A binder for this site on DNA-deoxyinosine glycosylase from Campylobacterota has a mixed surface to cover. Hydrophobic side chains lie among charged groups, serines and exposed loop backbone, so burying the former risks stranding the latter without partners.

Target sequence: MSEKLIHPFEPLIDAHSLVLILGSFPSIKSFELDFYYAHPRNQFWPIMGELFDADVTTVKSRKALAHSKHFALWDVYGSLIRKDGNSSDTNLSQLIPNDLTELLKKYPKIKHIFCTGKKSYDGVKKHFKAIDLPVTLLPSSSPAYAAMKYDEKLRHYKIIRDTLETTA

Starting minibinder: GKLNLSKSEARAFIKIQLENFIDDFFDENGNFTTSIETFKEELEEYMQEFKKLLPNFEIDYEFEAELDPEDPKKLILDIKVKLKEKQ

Predicted starting complex, target first:
């Protein structure tokens, strides 16, 4: 058994959560600040603030929004495990999926999964083929993903709000 | 927070994070989507963030980035990272 090198972030979630929004693996800034999409230039929170006409300037306000609008946050991968083996360079580390199946059993009101980028989406399809919920790919919220400008990302993210309004 | 990783753990963590960071600069066809100047500025800032997260390491790095003269949507990138444990 490989030893885990990094333990997963706790999901931001409660018993009323209706959708689950998944990134791939926490960014450097998220590890540093211990919160989702924490980089000051990440567009996730500005987009969510605009969608819901809400304050998103602090961790407290971001958590309040997630709970009040019933969206949960996690990542597909939460652990870094040293791969078994010898001193070979090819066996150093792998990302290990969070137990999404267990999470969905514990929080059965979740009816839709959104993935904030292709790595998250591909990870769900690769590791959680038995999930019987809709899984929607969204563009990466990173400003480095310059192929899509903020306003277009916002238009794609509107499906989160639409889903919440029809699921409630 | 801050991470207390061994040298081998830190190397693995940096590699994975850099790969994820770099991927955002390419579209679905693998074409580079920003300028070299912007990319270098973003990468420099990104490398400084590792120093904050991994305080038990002295992290030295250098990189070369240029567009392929025959295909200006293709990035040629070489990054070297040296880790030294503090104490």
């Amino acid at each position: 058994m490989s030893e885990k090198l990094i333990h997963p972030f706790e999901p931001l979630i409660d018993a009323h959560s209706l959708v689950l929004i998944l990134g791939s693996f926490p960014s450097i800034k998220s590890f540093e600040l211990d919160f989702y999409y924490a980089h000051p230039r990440n567009q996730f929170w500005p987009i969510m603030g605009e969608l819901f006409d809400a304050d998103v300037t602090t961790v407290k306000s971001r958590k309040a929004l997630a709970h009040s609008k019933h969206f949960a946050l996690w990542d597909v991968y939460g652990s870094l495990i040293r791969k078994d083996g010898n001193s070979s360079d090819t066996n150093l580390s792998q990302l290990i999926p969070n137990d999404l199946t267990e999470l969905l059993k514990k929080y059965p009101k979740i009816k839709h999964i959104f993935c904030t980028g292709k790595k998250s989406y591909d990870g769900v399809k690769k590791h959680f083929k038995a999930i019987d919920l809709p899984v929607t790919l969204l563009p990466s919220s990173s400003p480095a993903y310059a192929a899509m400008k903020y306003d277009e990302k916002l238009r794609h993210y509107k499906i989160i709000r639409d889903t919440l309004e029809t699921t409630a | 927070g801050k991470l207390n990783l061994s040298k081998s753990e830190a190397r693995a963590f940096i590699k994975i994070q850099l790969e994820n960071f770099i991927d955002d600069f390419f579209d679905e066809n693998g074409n580079f989507t920003t300028s070299i100047e912007t990319f270098k500025e973003e990468l420099e800032e990104y490398m400084q963030e590792f120093k904050k997260l991994l305080p038990n390491f002295e992290i030295d790095y250098e990189f070369e980035a240029e567009l392929d003269p025959e295909d200006p949507k293709k990035l040629i990138l070489d990054i070297k990272v040296k880790l030294k444990e503090k104490q």

All structures and binding outcomes here come from computation, not experiment. Each mutant is compared with the parent sequence, meaning the best design up to that point.

The first mutant pairs F26Y with Y46F. The binder's loop residue Phe26 grazes target Tyr145, and its Tyr46, in helix 2, rests on target Ile28. The computed interface is likely better than the parent's, and both swaps stay. Both contacts persist, and binder Glu28 gains a hydrogen bond to target Tyr145. A ring without a hydroxyl may suit the isoleucine better, but neither swap is isolated.

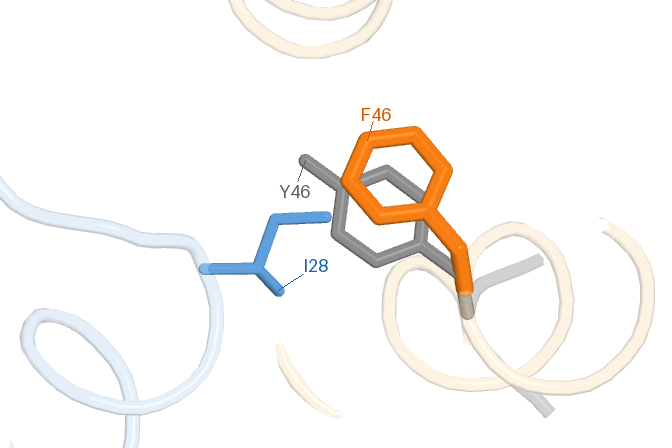
Y46F beside target Ile28, with the old side chain gray, the new one orange and the target blue. The close-ups each come from a single predicted structure, whose polar contacts are dashed; the discussion ignores those that don't recur across predictions.

D24E lengthens a helix 1 acid that hydrogen-bonds to target Ser140 and Ser142. Versus the parent, this mutant is predicted to be the stronger binder, and it carries forward. Binder Glu24 keeps the Ser140 bond, packing against target Ser142 and Ala144, and a backbone bond to target Tyr145. Hydrogen bonds to target Ser142 and, from binder Asn20, to target Lys119 disappear, so the contacts do not explain the gain.

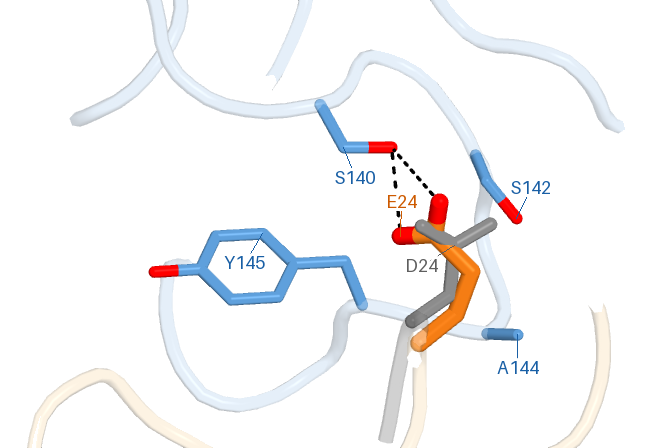
D24E with target Ser140, Ser142, Ala144 and Tyr145.

R11I and D27Y replace a helix 1 arginine salt-bridged to target Asp89 and a loop aspartate skimming target Tyr145 and Ala147. The prediction: a much worse binder. The bridge vanishes, Tyr27 settles against target Lys118 and Lys119, and binder Phe13 leaves target Phe25, suggesting an unfavorable shift in pose.

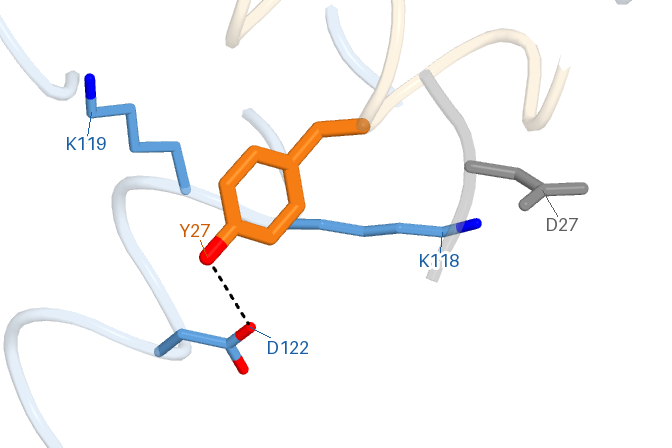
D27Y near target Lys118, Lys119 and Asp122, with the old binder laid onto the new pose.

F13I removes a helix 1 ring that contacts target Ile6, Phe25 and Phe31. In this binder, the swap severely impairs modelled binding. Ile13 reaches target Ile6 and Leu80 but neither phenylalanine, probably because a short, branched chain cannot span this aromatic patch.

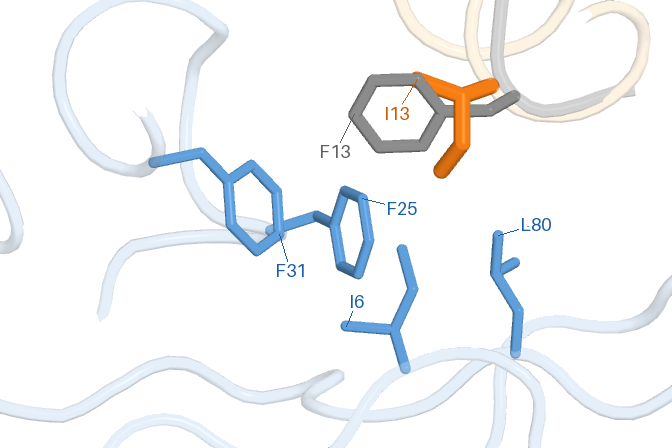
F13I among target Ile6, Phe25, Phe31 and Leu80.

S8R enlarges a helix 1 serine that only brushes target Asp89 and Leu92. Following the swap, predicted binding is essentially unchanged, and the parent stands. Arg8 lies near the like charge of target Arg82, which this peripheral position seems to tolerate.

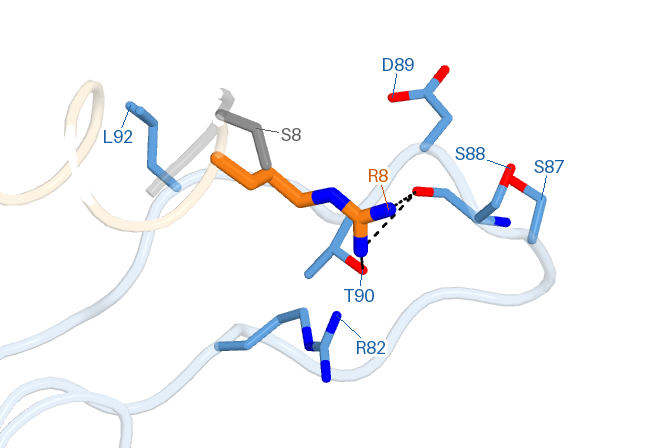
S8R near target Arg82, Asp89 and Leu92.

F50K puts a charge where a helix 2 ring leans on target Ile28. The computed interface is likely far worse than the parent's. No reliable bound arrangement emerges, so new contacts cannot be read; burying lysine against a hydrophobic residue is a plausible cost.

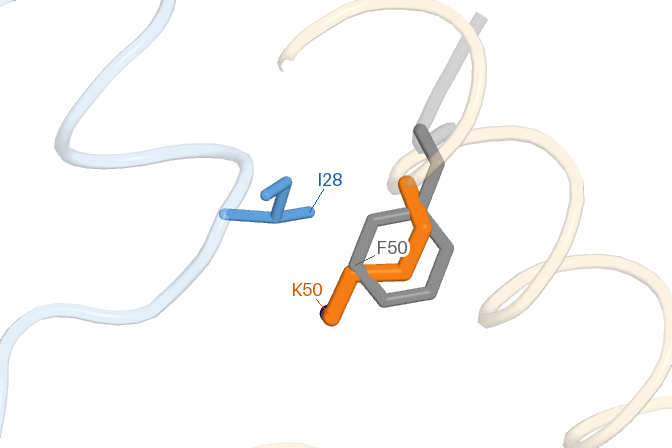
F50K beside target Ile28.

E24F and E45N replace two binder acids, one hydrogen-bonded to target Ser140, the other bridging from helix 2 to target Arg41. This mutant is expected to be much the weaker binder. Phe24 lies along the same target loop without the bonds to Ser140 and the Tyr145 backbone, while Asn45 finds no lasting partner. Either polar loss could be responsible.

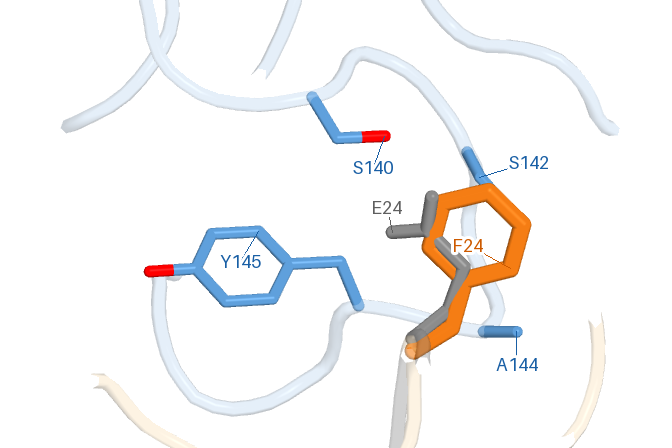
E24F with target Ser140, Ser142, Ala144 and Tyr145.

F13Y adds a hydroxyl to the binder ring facing target Ile6, Phe25 and Phe31, while F46L shrinks a contact with target Ile28. The prediction: a far worse binder. The complex has no dependable modelled geometry. A buried hydroxyl or thinner packing might each be to blame.

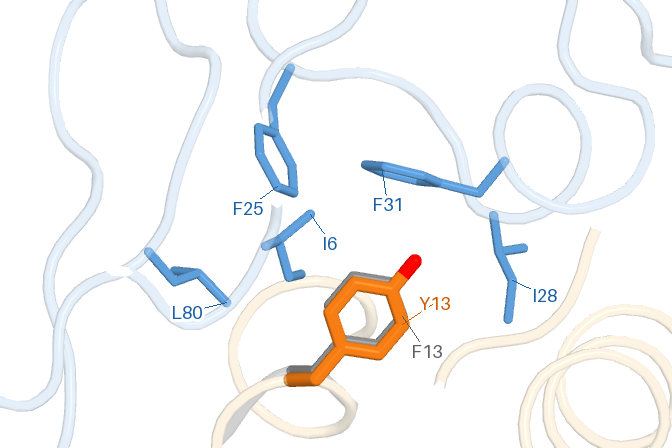
F13Y among target Ile6, Phe25, Ile28, Phe31 and Leu80.

D23I and E24P change neighboring helix 1 acids, which bond to target Lys119 and Ser140 respectively. Together they impair predicted binding. Ile23 hardly reaches the lysine, and Pro24 keeps the backbone bond to target Tyr145 but loses the serine. The missing carboxylates probably matter.

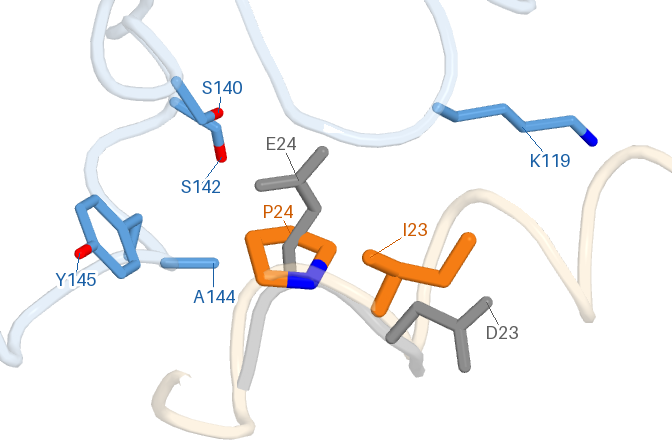
E24P and D23I with target Lys119, Ser140, Ser142, Ala144 and Tyr145.

E9Q and E42P alter a helix 1 glutamate touching target Leu5 and Arg82, and a helix 2 glutamate paired with target Arg41. Afterward the complex shows about the same computed binding, so neither swap is kept. Gln9 still meets the leucine, and Pro42 has no steady partner. Both salt bridges appear dispensable.

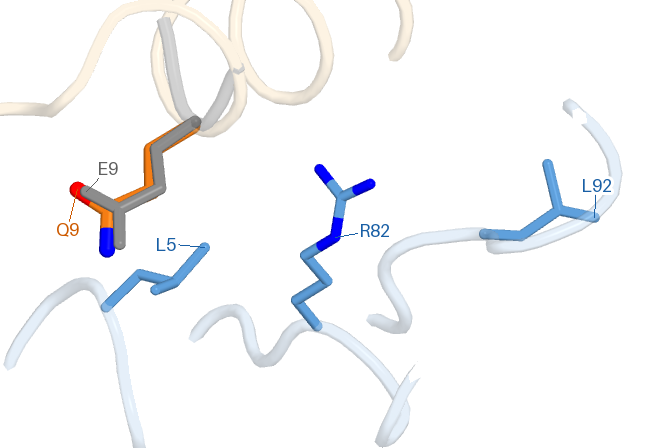
E9Q near target Leu5, Arg82 and Leu92.

I16V trims a helix 1 residue lying against target Leu80 and Leu95, and E42F replaces the acid paired with target Arg41. The modelled interface is likely better, and this mutant becomes the parent sequence. Val16 contacts target Phe25 and Leu95, while Phe42 covers target Pro143 and Ala144. New nonpolar burial may outweigh the lost salt bridge, though the credit cannot be divided.

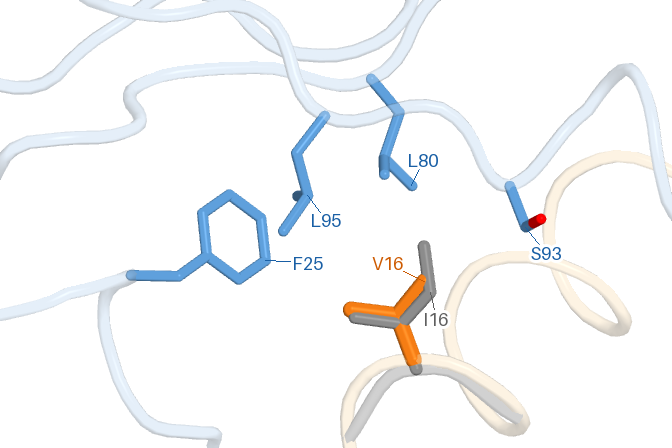
I16V among target Phe25, Leu80, Ser93 and Leu95.

F50W and L53W enlarge two helix 2 residues on target Ile28, the second also touching target Phe31 and Glu32. Against the parent, this is predicted to be a far weaker binder. The tryptophans keep those partners, but binder Gly1 loses its hydrogen bonds to target Phe31, Glu32 and Asp34. The bulk may displace the N-terminus.

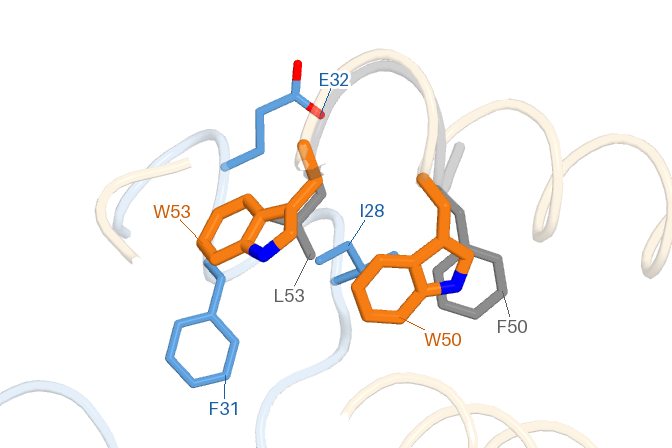
L53W and F50W with target Ile28, Phe31 and Glu32.

Q17L and E49F make two polar positions hydrophobic. Binder Gln17, in helix 1, contacts target Phe25, Ser27 and Ile28 and hydrogen-bonds to the target's Pro26 backbone. Binder Glu49, in helix 2, touches target Ile28 and Lys29 and bonds to target His39. The prediction: a much worse binder. Leu17 retains only target Phe25, and Phe49 meets target Ile28 and Glu32. Packing apparently cannot replace the two hydrogen bonds.

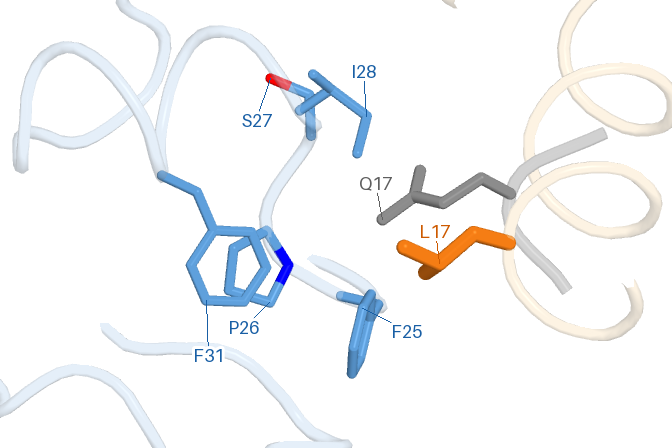
Q17L with target Phe25, Pro26, Ser27, Ile28 and Phe31.

E49H changes only that partner of target His39. Introduced alone, it sharply impairs predicted binding. His49 keeps the packing but bonds to target Glu32, and binder Glu45 takes over His39. An acid may be preferred near target Lys29, although the contacts scarcely explain so large a drop.

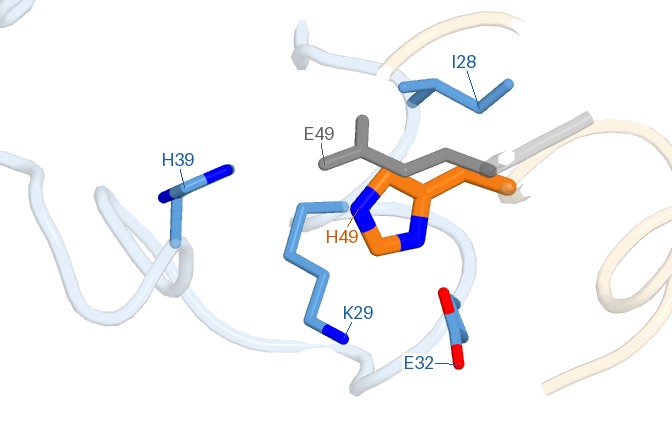
E49H with target Ile28, Lys29, Glu32 and His39.

G1W and S8L replace the binder's terminal glycine, whose backbone bonds to target Phe31, Glu32 and Asp34, and the serine grazing target Leu92. The resulting complex shows impaired computed binding. Leu8 now presses on that leucine, but Trp1 loses the backbone bonds, which probably costs more.

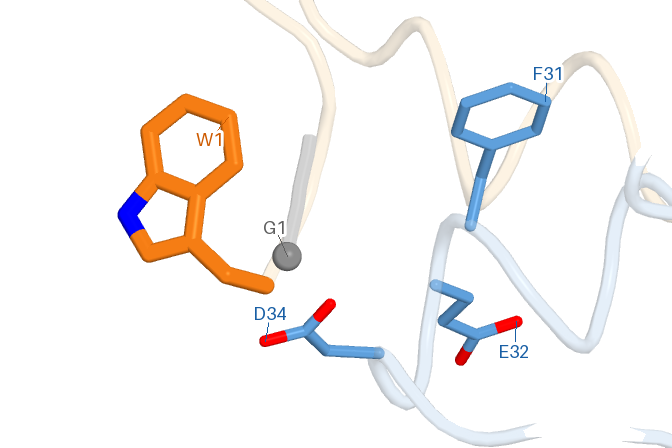
G1W near target Phe31, Glu32 and Asp34.

E9Q, now alone, neutralizes the binder acid touching target Leu5 and bridging to target Arg82. The modelled interface is likely equal to that of the parent, which stays. Gln9 preserves the leucine contact, again suggesting that the charge adds little.

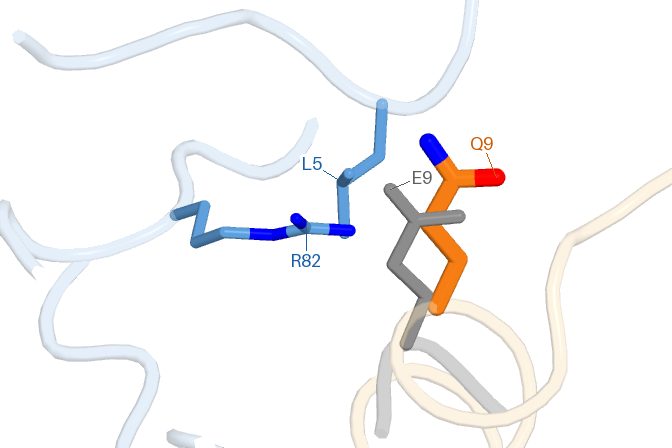
E9Q beside target Leu5 and Arg82.

L3Q and T33V change binder loop residues, one brushing target Ile6 and Phe31, the other resting on target Ala147. This mutant is expected to be the weaker binder. Val33 keeps its contact, while Gln3 has no stable one. The leucine may support the N-terminal loop, but the contacts leave the cause open.

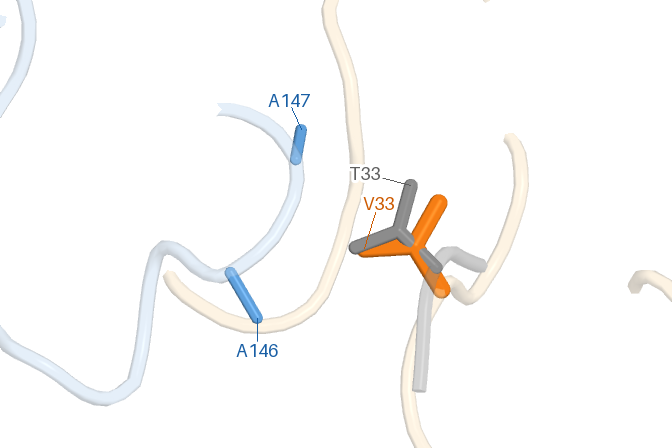
T33V beside target Ala146 and Ala147.

G1N and Q17I replace the glycine bonded to target Phe31, Glu32 and Asp34 and the glutamine bonded to target Pro26. The prediction: a far worse binder. Asn1 holds no steady contact, Ile17 keeps only target Phe25, and binder Glu24 trades target Ser140 for Ser142. Losing both polar anchors may unsettle the pose.

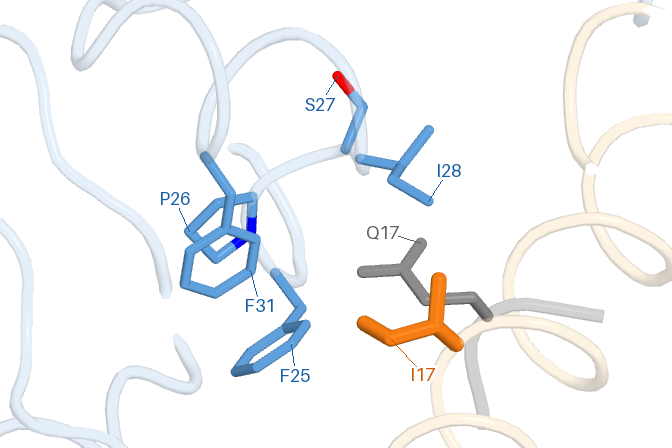
Q17I with target Phe25, Pro26, Ser27, Ile28 and Phe31.

The best design carries I16V, D24E, F26Y, E42F and Y46F. Its interface is confidently modelled, and its predicted binding is far better than at the start.

Final sequence: GKLNLSKSEARAFIKVQLENFIDEFYDENGNFTTSIETFKEFLEEFMQEFKKLLPNFEIDYEFEAELDPEDPKKLILDIKVKLKEKQ

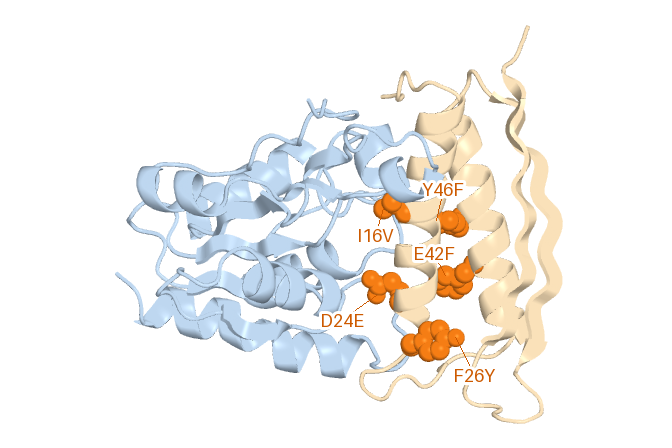
The final complex, with the target pale blue, the binder pale orange and side chains that differ from the start as orange spheres.

The predictions favor a closely fitted hydrophobic center: binder Phe13 and Val16 around target Phe25, binder Phe46, Phe50 and Leu53 around target Ile28, and binder Phe42 on target Pro143 and Ala144. They also favor the binder's polar anchors, with Gly1 and Gln17 bonding to target backbone, and acids at 23, 24 and 49 meeting target Lys119, Ser140 and His39. Binder positions 8 and 9 allow some freedom. Single swaps argue against isoleucine at 13, lysine at 50 and histidine at 49. Paired swaps caution, less specifically, against tryptophans at 50 and 53, a side chain at position 1, and hydrophobic replacements for the polar anchors.